# Antibody Fv swaps against a Cytophagales DUF2007 domain

A surface crowded with both positive and negative charges is awkward to bind, because every polar group that a binder takes out of water needs a new partner, and an opposite charge often lies right beside a like one. The site on this DUF2007 domain-containing protein from Cytophagales posed that problem, with lysines, arginines and acids interspersed among a few hydrophobic side chains.

Target sequence: MGNWVTVFKEKDRMRAELLKNELENNNIETVILDKVDHNYPVLGIVEIKVLESQKTLAEQIINDFRIDD

Starting Fv: VH: QVQLVQSGAEVKKPGSSVKVSCKASGYTLTITLINWVRQAPGQGLEWMGEIDLSSGGAYYNEKFKAKATITADKSTSTAYMELSSLRSEDTAVYYCARNSLRDSLLLAYWGQGTTVTVSS VL: DIQMTQSPSSLSASVGDRVTITCRASQDIENSLNWYQQKPGKAPKLLIYYAKWLQSGVPSRFSGSGSGTDFTFTISSLQPEDIATYFCQQFDDFLWTFGGGTKVEIK

Folding the sequences together gives this model.
């Protein structure tokens, strides 16, 4: 049981789920944490967390997953 | 192809109000959040708040909640910010910025800025 | 509120010099930090996101590093077109804040 670290944050839940699926397809165990501001409960921030031991691999996959603007 | 075009510069008297617009254009498959950022002359940047263009839901930096009202017109893809009870300290450039196509928390697209000058 | 302390506030360097700018966060923000470039009279431009990743189209001479509270932005070889003010910005919580900026000039 290692430390869980945040590798991605997103307000669009659908995009967060797509990225989670991509990480899991690459055998990276992934946890989503949905944070809410009590003063703004309608729109939260979704955090994607992975084990610290897989952080570097996850970051590379996330960077490759992003479509350039 | 994402573009943000803001309304033109304004010169206003103290006590009046101003409404700045930010029209978003270009193809997008992602959530559209328009953020407002101000920059007083010779100063840094301050985030004022954001609005979801589709729902009209707005979230404010508490510092600006009494000063600014952020709204949206989904049919024209335009966000608005109204500043009330203008004072000389409200003189600044006001930018709108949109989230990147990949991440809703990254401000990748910026309007040209709207200069609001409040003078007697 | 998360305060971002940026240093130096200004610097002058020669073309080809290595330029380093730092930001310190008032609390642990992990890697939730962006760097922006703002040229005179222009809107800010996103250069670096999540502390170290280059935005598309940004030259490789720009880089970022750090995590937690201490962050560094580097221009490996300063070019004339890099005259600008550079800002860090945290997005760790719902209230986003910017550093005070670093004005970079050519000697």
């Amino acid at each position: 049981m290692g430390n869980w670290v945040t590798v991605f944050k997103e307000k669009d839940r659908m995009r967060a789920e797509l990225l989670k699926n991509e990480l899991e397809n690459n055998n990276i165990e992934t946890v989503i944490l949905d944070k809410v501001d009590h003063n703004y409960p309608v729109l939260g921030i979704v955090e994607i967390k992975v084990l610290e031991s897989q952080k570097t691999l996850a970051e590379q996959i996330i960077n490759d997953f992003r479509i350039d603007d | 192809q994402v573009q943000l075009v803001q309304s033109g510069a304004e010169v206003k008297k103290p006590g009046s109000s101003v409404k700045v617009s930010c029209k978003a254009s270009g193809y997008t498959l992602t959530i559209t959040l328009i953020n407002w950022v101000r920059q007083a002359p010779g100063q840094g940047l301050e985030w004022m708040g954001e609005i979801d263009l589709s729902s009209g839901g707005a979230y404010y930096n508490e510092k600006f909640k009494a000063k600014a009202t952020i709204t949206a017109d989904k049919s024209t893809s335009t966000a608005y910010m109204e500043l009330s009870s203008l004072r000389s300290e409200d003189t600044a450039v006001y930018y709108c910025a949109r989230n990147s196509l990949r991440d809703s928390l990254l401000l990748a697209y910026w309007g040209q800025g709207t200069t609001v000058t409040v003078s007697s | 509120d998360i305060q971002m302390t940026q240093s130096p506030s200004s610097l002058s360097a020669s073309v080809g010099d290595r330029v380093t700018i730092t930001c310190r966060a008032s609390q642990d923000i992990e890697n939730s930090l962006n760097w922006y470039q703002q040229k005179p009279g222009k809107a800010p431009k996103l250069l670096i996101y999540y502390a170290k990743w280059l935005q598309s189209g940004v030259p490789s001479r720009f880089s970022g590093s750090g995590s937690g509270t201490d962050f560094t932005f580097t221009i490996s070889s300063l070019q004339p077109e890099d005259i600008a003010t550079y800002f860090c910005q945290q997005f760790d919580d719902f209230l986003w804040t910017f550093g005070g900026g670093t004005k970079v000039e050519i000697k």

All structures and outcomes here came from prediction, and none was measured at the bench. Binder residues are marked VH or VL and numbered sequentially along each chain, not by an antibody scheme; unmarked residues belong to the target. A script chose the swaps, and each variant was built on, and compared with, the best design so far.

## VH L105Q

VH L105Q ranked higher than the starting design. In CDR-H3, the leucine had lain against K9, E10, K11 and I45, whereas the glutamine touched only K9. Elsewhere, VH I31 gained a backbone hydrogen bond to D12 and VL Q55 a hydrogen bond to D69. An amide may suit this charged stretch better than a hydrocarbon, despite covering less of it. The swap was carried forward.

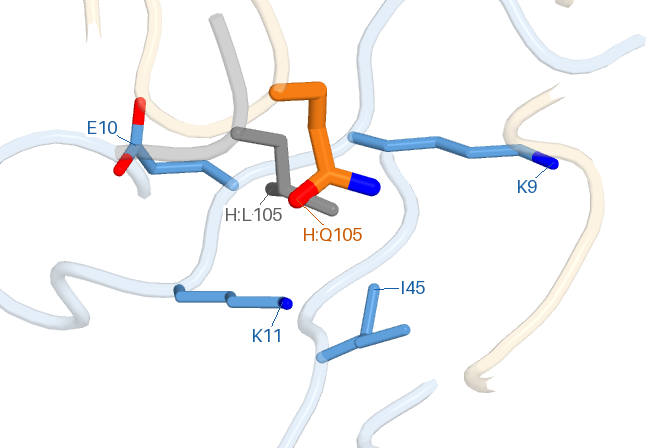
VH L105Q beside target K9, E10, K11 and I45, with the old side chain gray, the new one orange and target residues blue. Dashes in these pictures mark polar contacts in a single prediction; the text goes by what most predictions agree on, which may be fewer bonds.

## VL Y50L

VL Y50L was strongly disfavored by the calculation. The CDR-L2 tyrosine had rested against F8 and hydrogen-bonded to the K9 backbone. Leucine kept the F8 contact but had no hydroxyl for the bond, and the salt bridges from VH R102 to D68 and VH D103 to R66 also disappeared. Hydrophobic contact alone was apparently not enough here.

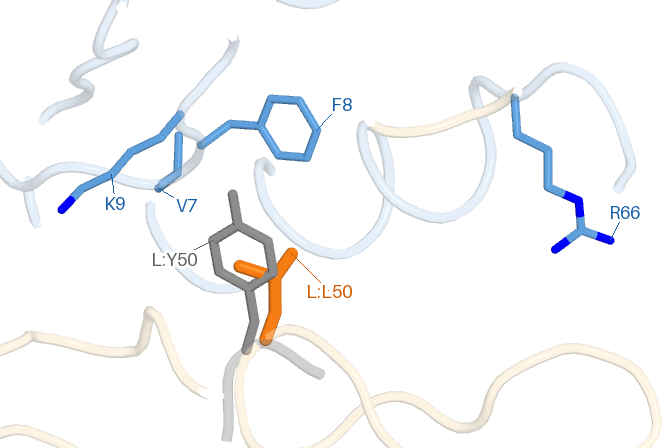
VL Y50L with target V7, F8, K9 and R66.

## VH I31Y/L101V and VL D92Y

The variant combining VH I31Y/L101V with VL D92Y was a much poorer predicted binder. The Fv shifted on the target, and VH Y31 traded the isoleucine's contacts with D12 for hydrogen bonds to E10 and R15. VH V101 lost the leucine's hold on I67 and D69, while VL Y92 gave up the salt bridge to K9. This variant alone could not show which swap was responsible.

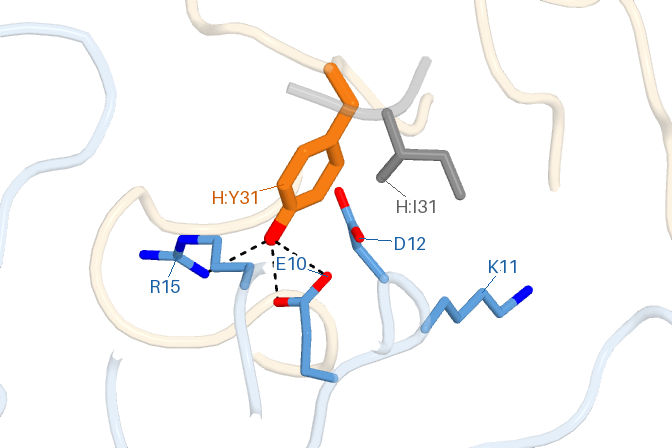
VH I31Y with target E10, K11, D12 and R15.

## VH S104K

VH S104K ranked far lower, and the model could no longer place the Fv with confidence. The CDR-H3 serine had hydrogen-bonded to E10 and to the backbone of K11. Lysine might seem a natural partner for E10, but it was probably too long for a spot so close to the target backbone, and it would have brought positive charge near K11.

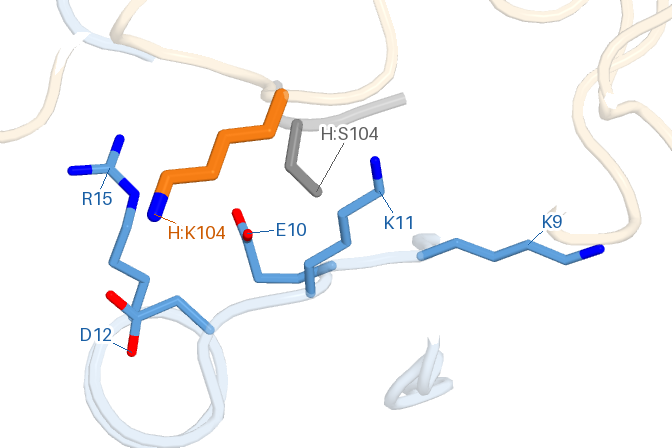
VH S104K with target K9, E10, K11, D12 and R15.

## VH L101R

VH L101R was predicted to be strongly deleterious. The CDR-H3 leucine had nestled against I67 and D69, with a backbone hydrogen bond to D69. Arginine lost these contacts, bonded through its backbone to R15 and put its charge near R66. Repulsion and lost packing both plausibly contributed; the earlier valine variant had lost the same contacts without adding a charge.

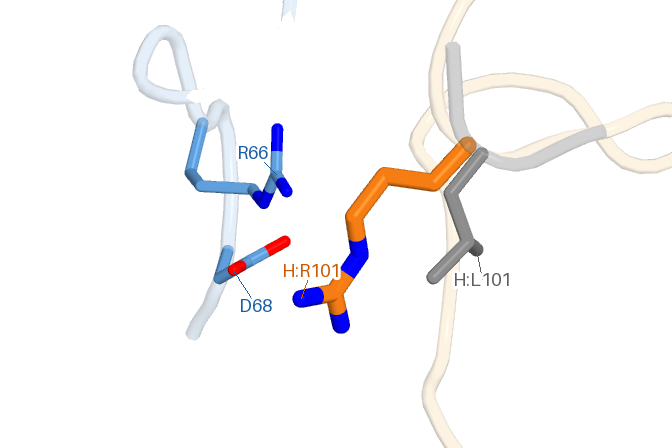
VH L101R with target R66 and D68, the old binder overlaid on the new pose.

## VH I31K

VH I31K gave a poorer predicted binder. Like the isoleucine, the lysine in CDR-H1 lay against D12, but the backbone hydrogen bond to that residue was lost and no salt bridge replaced it. A nearby acid evidently did not guarantee an ion pair, perhaps because K11 was its neighbor.

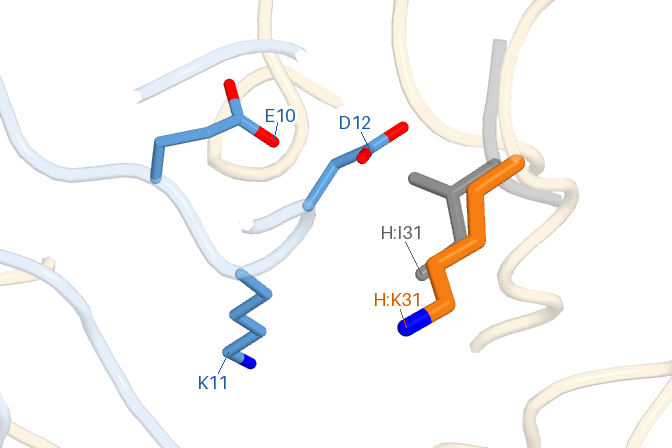
VH I31K with target E10, K11 and D12.

## VH S100Q

The calculation heavily disfavored VH S100Q. Serine at this CDR-H3 position had hydrogen-bonded to D69, while glutamine only grazed R66 and I67. VH R102 moved toward F65 and lost its links to R15 and D68, suggesting that the longer side chain disturbed how the loop sat.

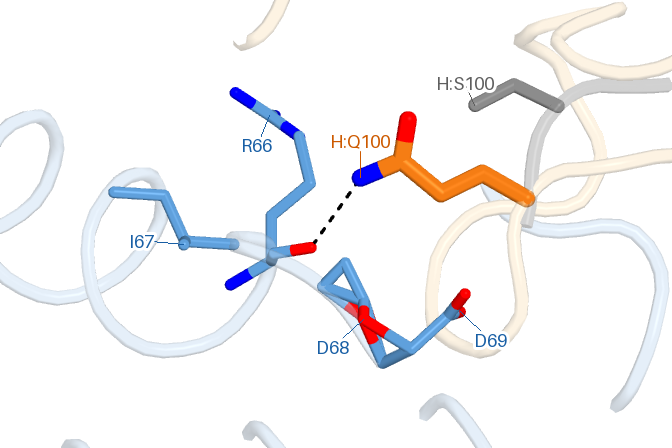
VH S100Q with target R66, I67, D68 and D69.

## VL D92Y

On its own, VL D92Y ranked far lower. Tyrosine preserved the backbone hydrogen bond from CDR-L3 to K9 but could not replace the aspartate's salt bridge, and the adjacent VL D93 lost its own bridge to K35. These target lysines seemed to need acidic partners. The swap could have accounted for the earlier combined variant's decline, though that did not clear the other two swaps.

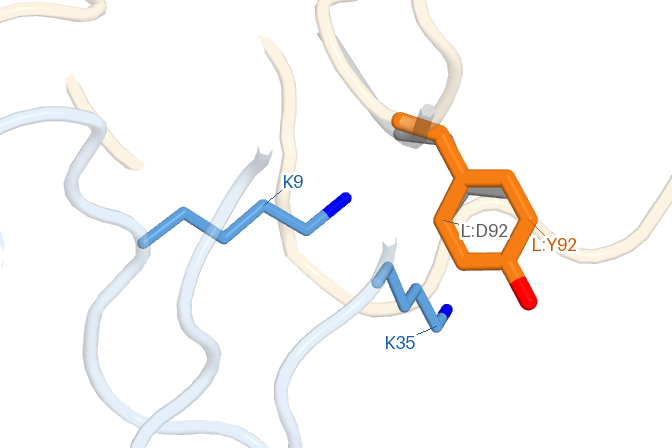
VL D92Y with target K9 and K35.

## VH I31W/L33D/Y109M

VH I31W/L33D/Y109M was a far poorer predicted binder, with no reliable placement on the target. The original residues had met D12, K11 and D69, respectively, with VH Y109 hydrogen-bonding to D69. Added bulk, a new charge and a lost hydroxyl all arrived together, so the cause could not be assigned.

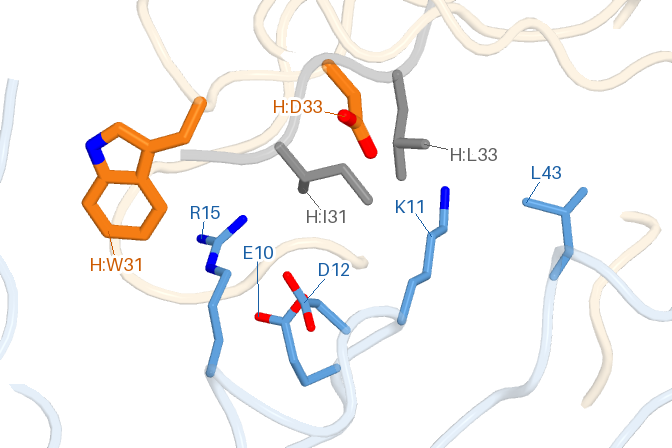
VH I31W/L33D with target E10, K11, D12, R15 and L43.

## VH E50L

VH E50L was predicted to be highly deleterious and left the binding orientation uncertain. The CDR-H2 glutamate had formed a salt bridge with K11 while touching both K11 and L43. Leucine could in principle have suited L43, but it offered nothing to the lysine's charge, which suggests that the ion pair was an anchor.

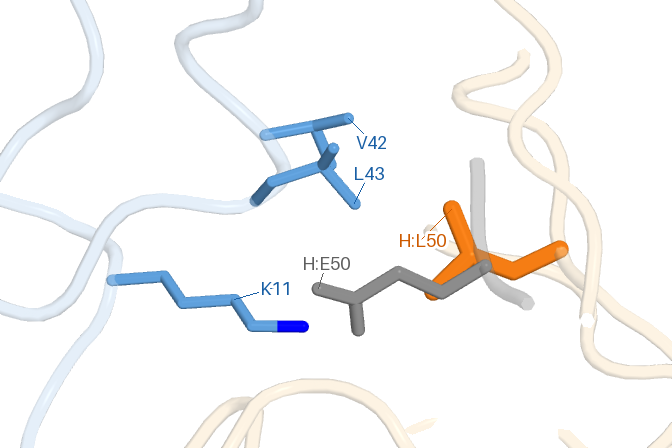
VH E50L with target K11, V42 and L43.

## VH G57S

VH G57S was predicted to be neutral and was not kept. The CDR-H2 glycine had only skimmed V42 and L43. Serine made firmer contact with V42, while VH I31 lost its backbone hydrogen bond to D12. There seemed to be room for a small side chain, but no net gain from it.

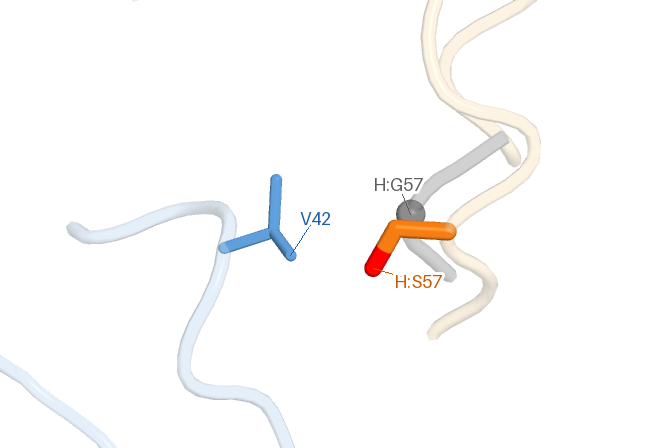
VH G57S beside target V42.

## VH I31F/A58L/R102W

VH I31F/A58L/R102W was a better predicted binder. VH F31 lay across K11 as well as D12, though without the backbone hydrogen bond, and VH L58 settled against Y40, which alanine had hardly reached. VH W102 gave up the arginine's salt bridges to D68 and D69 and lay against R66 and I67.

Broader nonpolar contact may have outweighed the lost polar links, since rings can cover the hydrocarbon stems of lysine and arginine. No swap could be credited individually, and all three were carried forward.

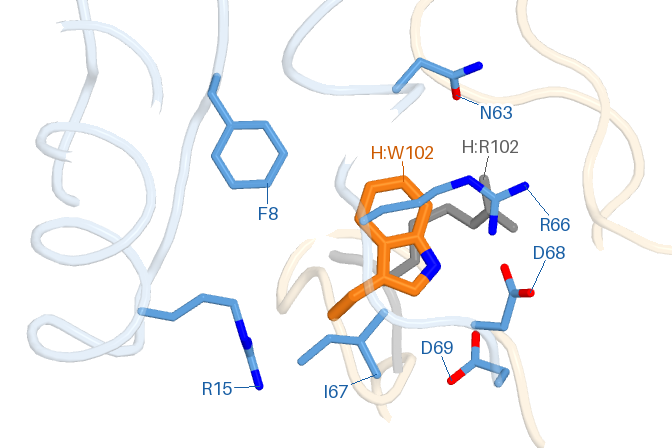
VH R102W with target F8, R15, N63, R66, I67, D68 and D69.

## VH D103N

The calculation favored VH D103N. The CDR-H3 aspartate had touched F8 with its charge close to E10, and by this stage it no longer had its salt bridge to R66. Asparagine kept the F8 contact and added a hydrogen bond to the K9 backbone, while VH L101, VH A108 and VL Q55 gained contacts with I67 or D69. Relief of repulsion by a side chain of similar shape was a likely explanation. This variant became the best design so far.

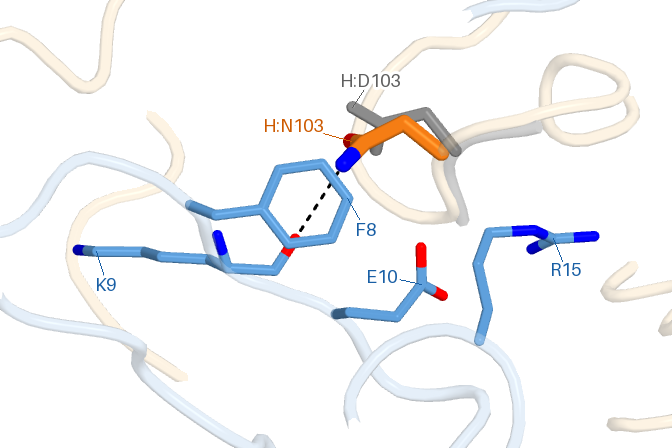
VH D103N with target F8, K9, E10 and R15.

## VH L58A/W102Y/N103S

VH L58A/W102Y/N103S ranked lower. With alanine restored, VH 58 scarcely reached Y40, and the framework residues VH Y60, E62 and K65 lost their contacts with that tyrosine too. VH Y102 retained F8, R66 and the backbone bond to R15 but not I67. VH S103 still touched F8 but no longer bonded to the K9 backbone. Each smaller side chain surrendered something, and their shares of the decline could not be separated.

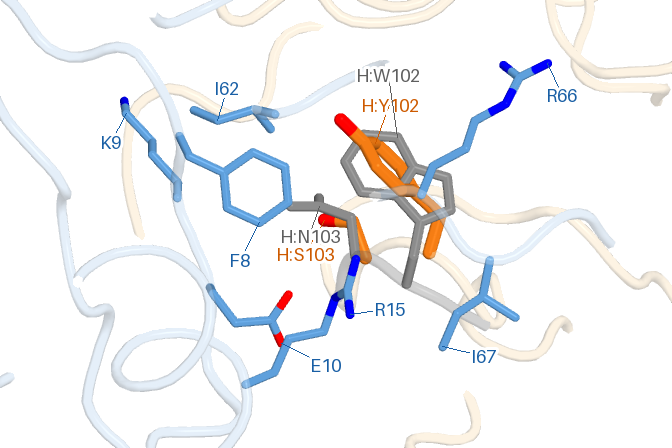
VH W102Y/N103S with target F8, K9, E10, R15, I62, R66 and I67.

## VH N103L

VH N103L ranked about level with the best design so far, which stayed unchanged. Leucine lay against F8 and E10 without the asparagine's hydrogen bond to the K9 backbone, and nearby contacts were both gained and lost. The tie suggested that removing the aspartate's charge had mattered more than making that particular bond.

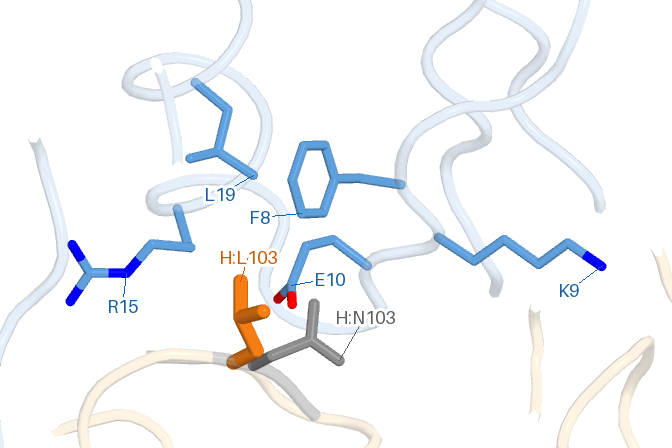
VH N103L with target F8, K9, E10, R15 and L19.

## VH S104K and VL S32Y/Y49V

Combining VH S104K with VL S32Y/Y49V was strongly disfavored by the calculation. The Fv took a different pose, in which VH K104 had no stable contact in place of the serine's bonds to E10 and K11. VL Y32 met K35 instead of hydrogen-bonding to K9, and VL V49 lost the framework tyrosine's bonds to N63 and R66. Since VH S104K had been very damaging alone, the result said little about either VL swap.

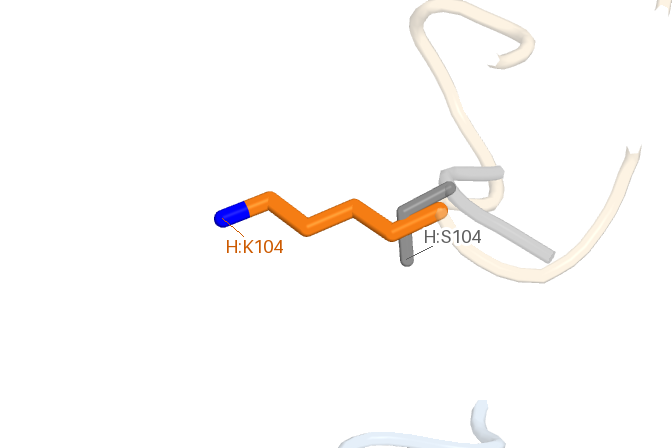
VH S104K, with the old binder overlaid on the new pose and no target residue near enough to draw.

## VH Y109K and VL S32G/W96F

VH Y109K together with VL S32G/W96F made a much poorer predicted binder. VH K109 still touched D69 but lost the tyrosine's hydrogen bond, and VL G32 lacked the hydroxyl that had bonded to K9. VL F96, like the tryptophan, only brushed K11. New links to D69 from VH R98 and S100 did not compensate. The lost hydrogen bonds were plausible causes, though no swap was isolated.

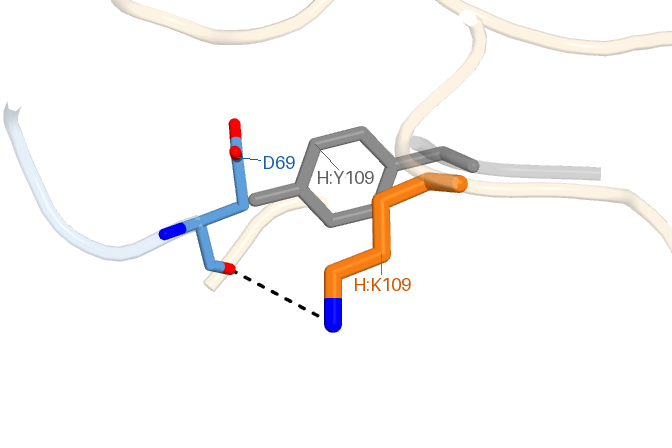
VH Y109K beside target D69.

## The resulting design

The best design overall carried VH I31F/A58L/R102W/D103N/L105Q with VL unchanged. It ranked far higher than the start, and its interface was predicted with confidence.

Final Fv: VH: QVQLVQSGAEVKKPGSSVKVSCKASGYTLTFTLINWVRQAPGQGLEWMGEIDLSSGGLYYNEKFKAKATITADKSTSTAYMELSSLRSEDTAVYYCARNSLWNSQLLAYWGQGTTVTVSS VL: DIQMTQSPSSLSASVGDRVTITCRASQDIENSLNWYQQKPGKAPKLLIYYAKWLQSGVPSRFSGSGSGTDFTFTISSLQPEDIATYFCQQFDDFLWTFGGGTKVEIK

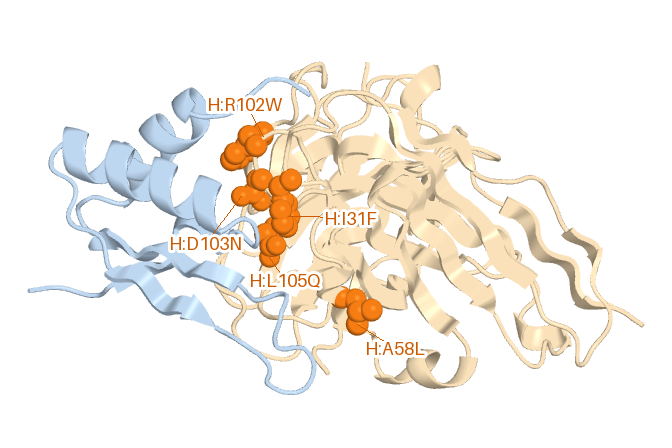
The whole final complex, with the target pale blue, the binder pale orange and side chains that differ from the start as orange spheres.

## What this target wants from a binder

The predictions favored precise polar partners along the target's F8 to K11 stretch. These were acids at VH 50 and VL 92 for K11 and K9, a small serine at VH 104 for E10 and the K11 backbone, and a tyrosine at VL 50 that both met F8 and bonded to the K9 backbone. Close by, glutamine was preferred to leucine at VH 105. At VH 103, next to E10, uncharged asparagine beat aspartate, and leucine did about as well.

Around that core, the calculation favored leucine at VH 101 against I67 and D69, and serine over glutamine at VH 100. Phenylalanine at VH 31, leucine at VH 58 and tryptophan at VH 102 were favored as a set, covering K11 and D12, Y40, and F8, R66 and I67, respectively. The hydroxyls of VH Y109, VL S32 and VL Y49 also made hydrogen bonds, but were changed only alongside other swaps.

The predictions argued against removing the acids that paired with K9 and K11, enlarging the CDR-H3 serines, and adding positive charge at VH 31, 101 or 104, where each nearby target acid had a basic residue close at hand.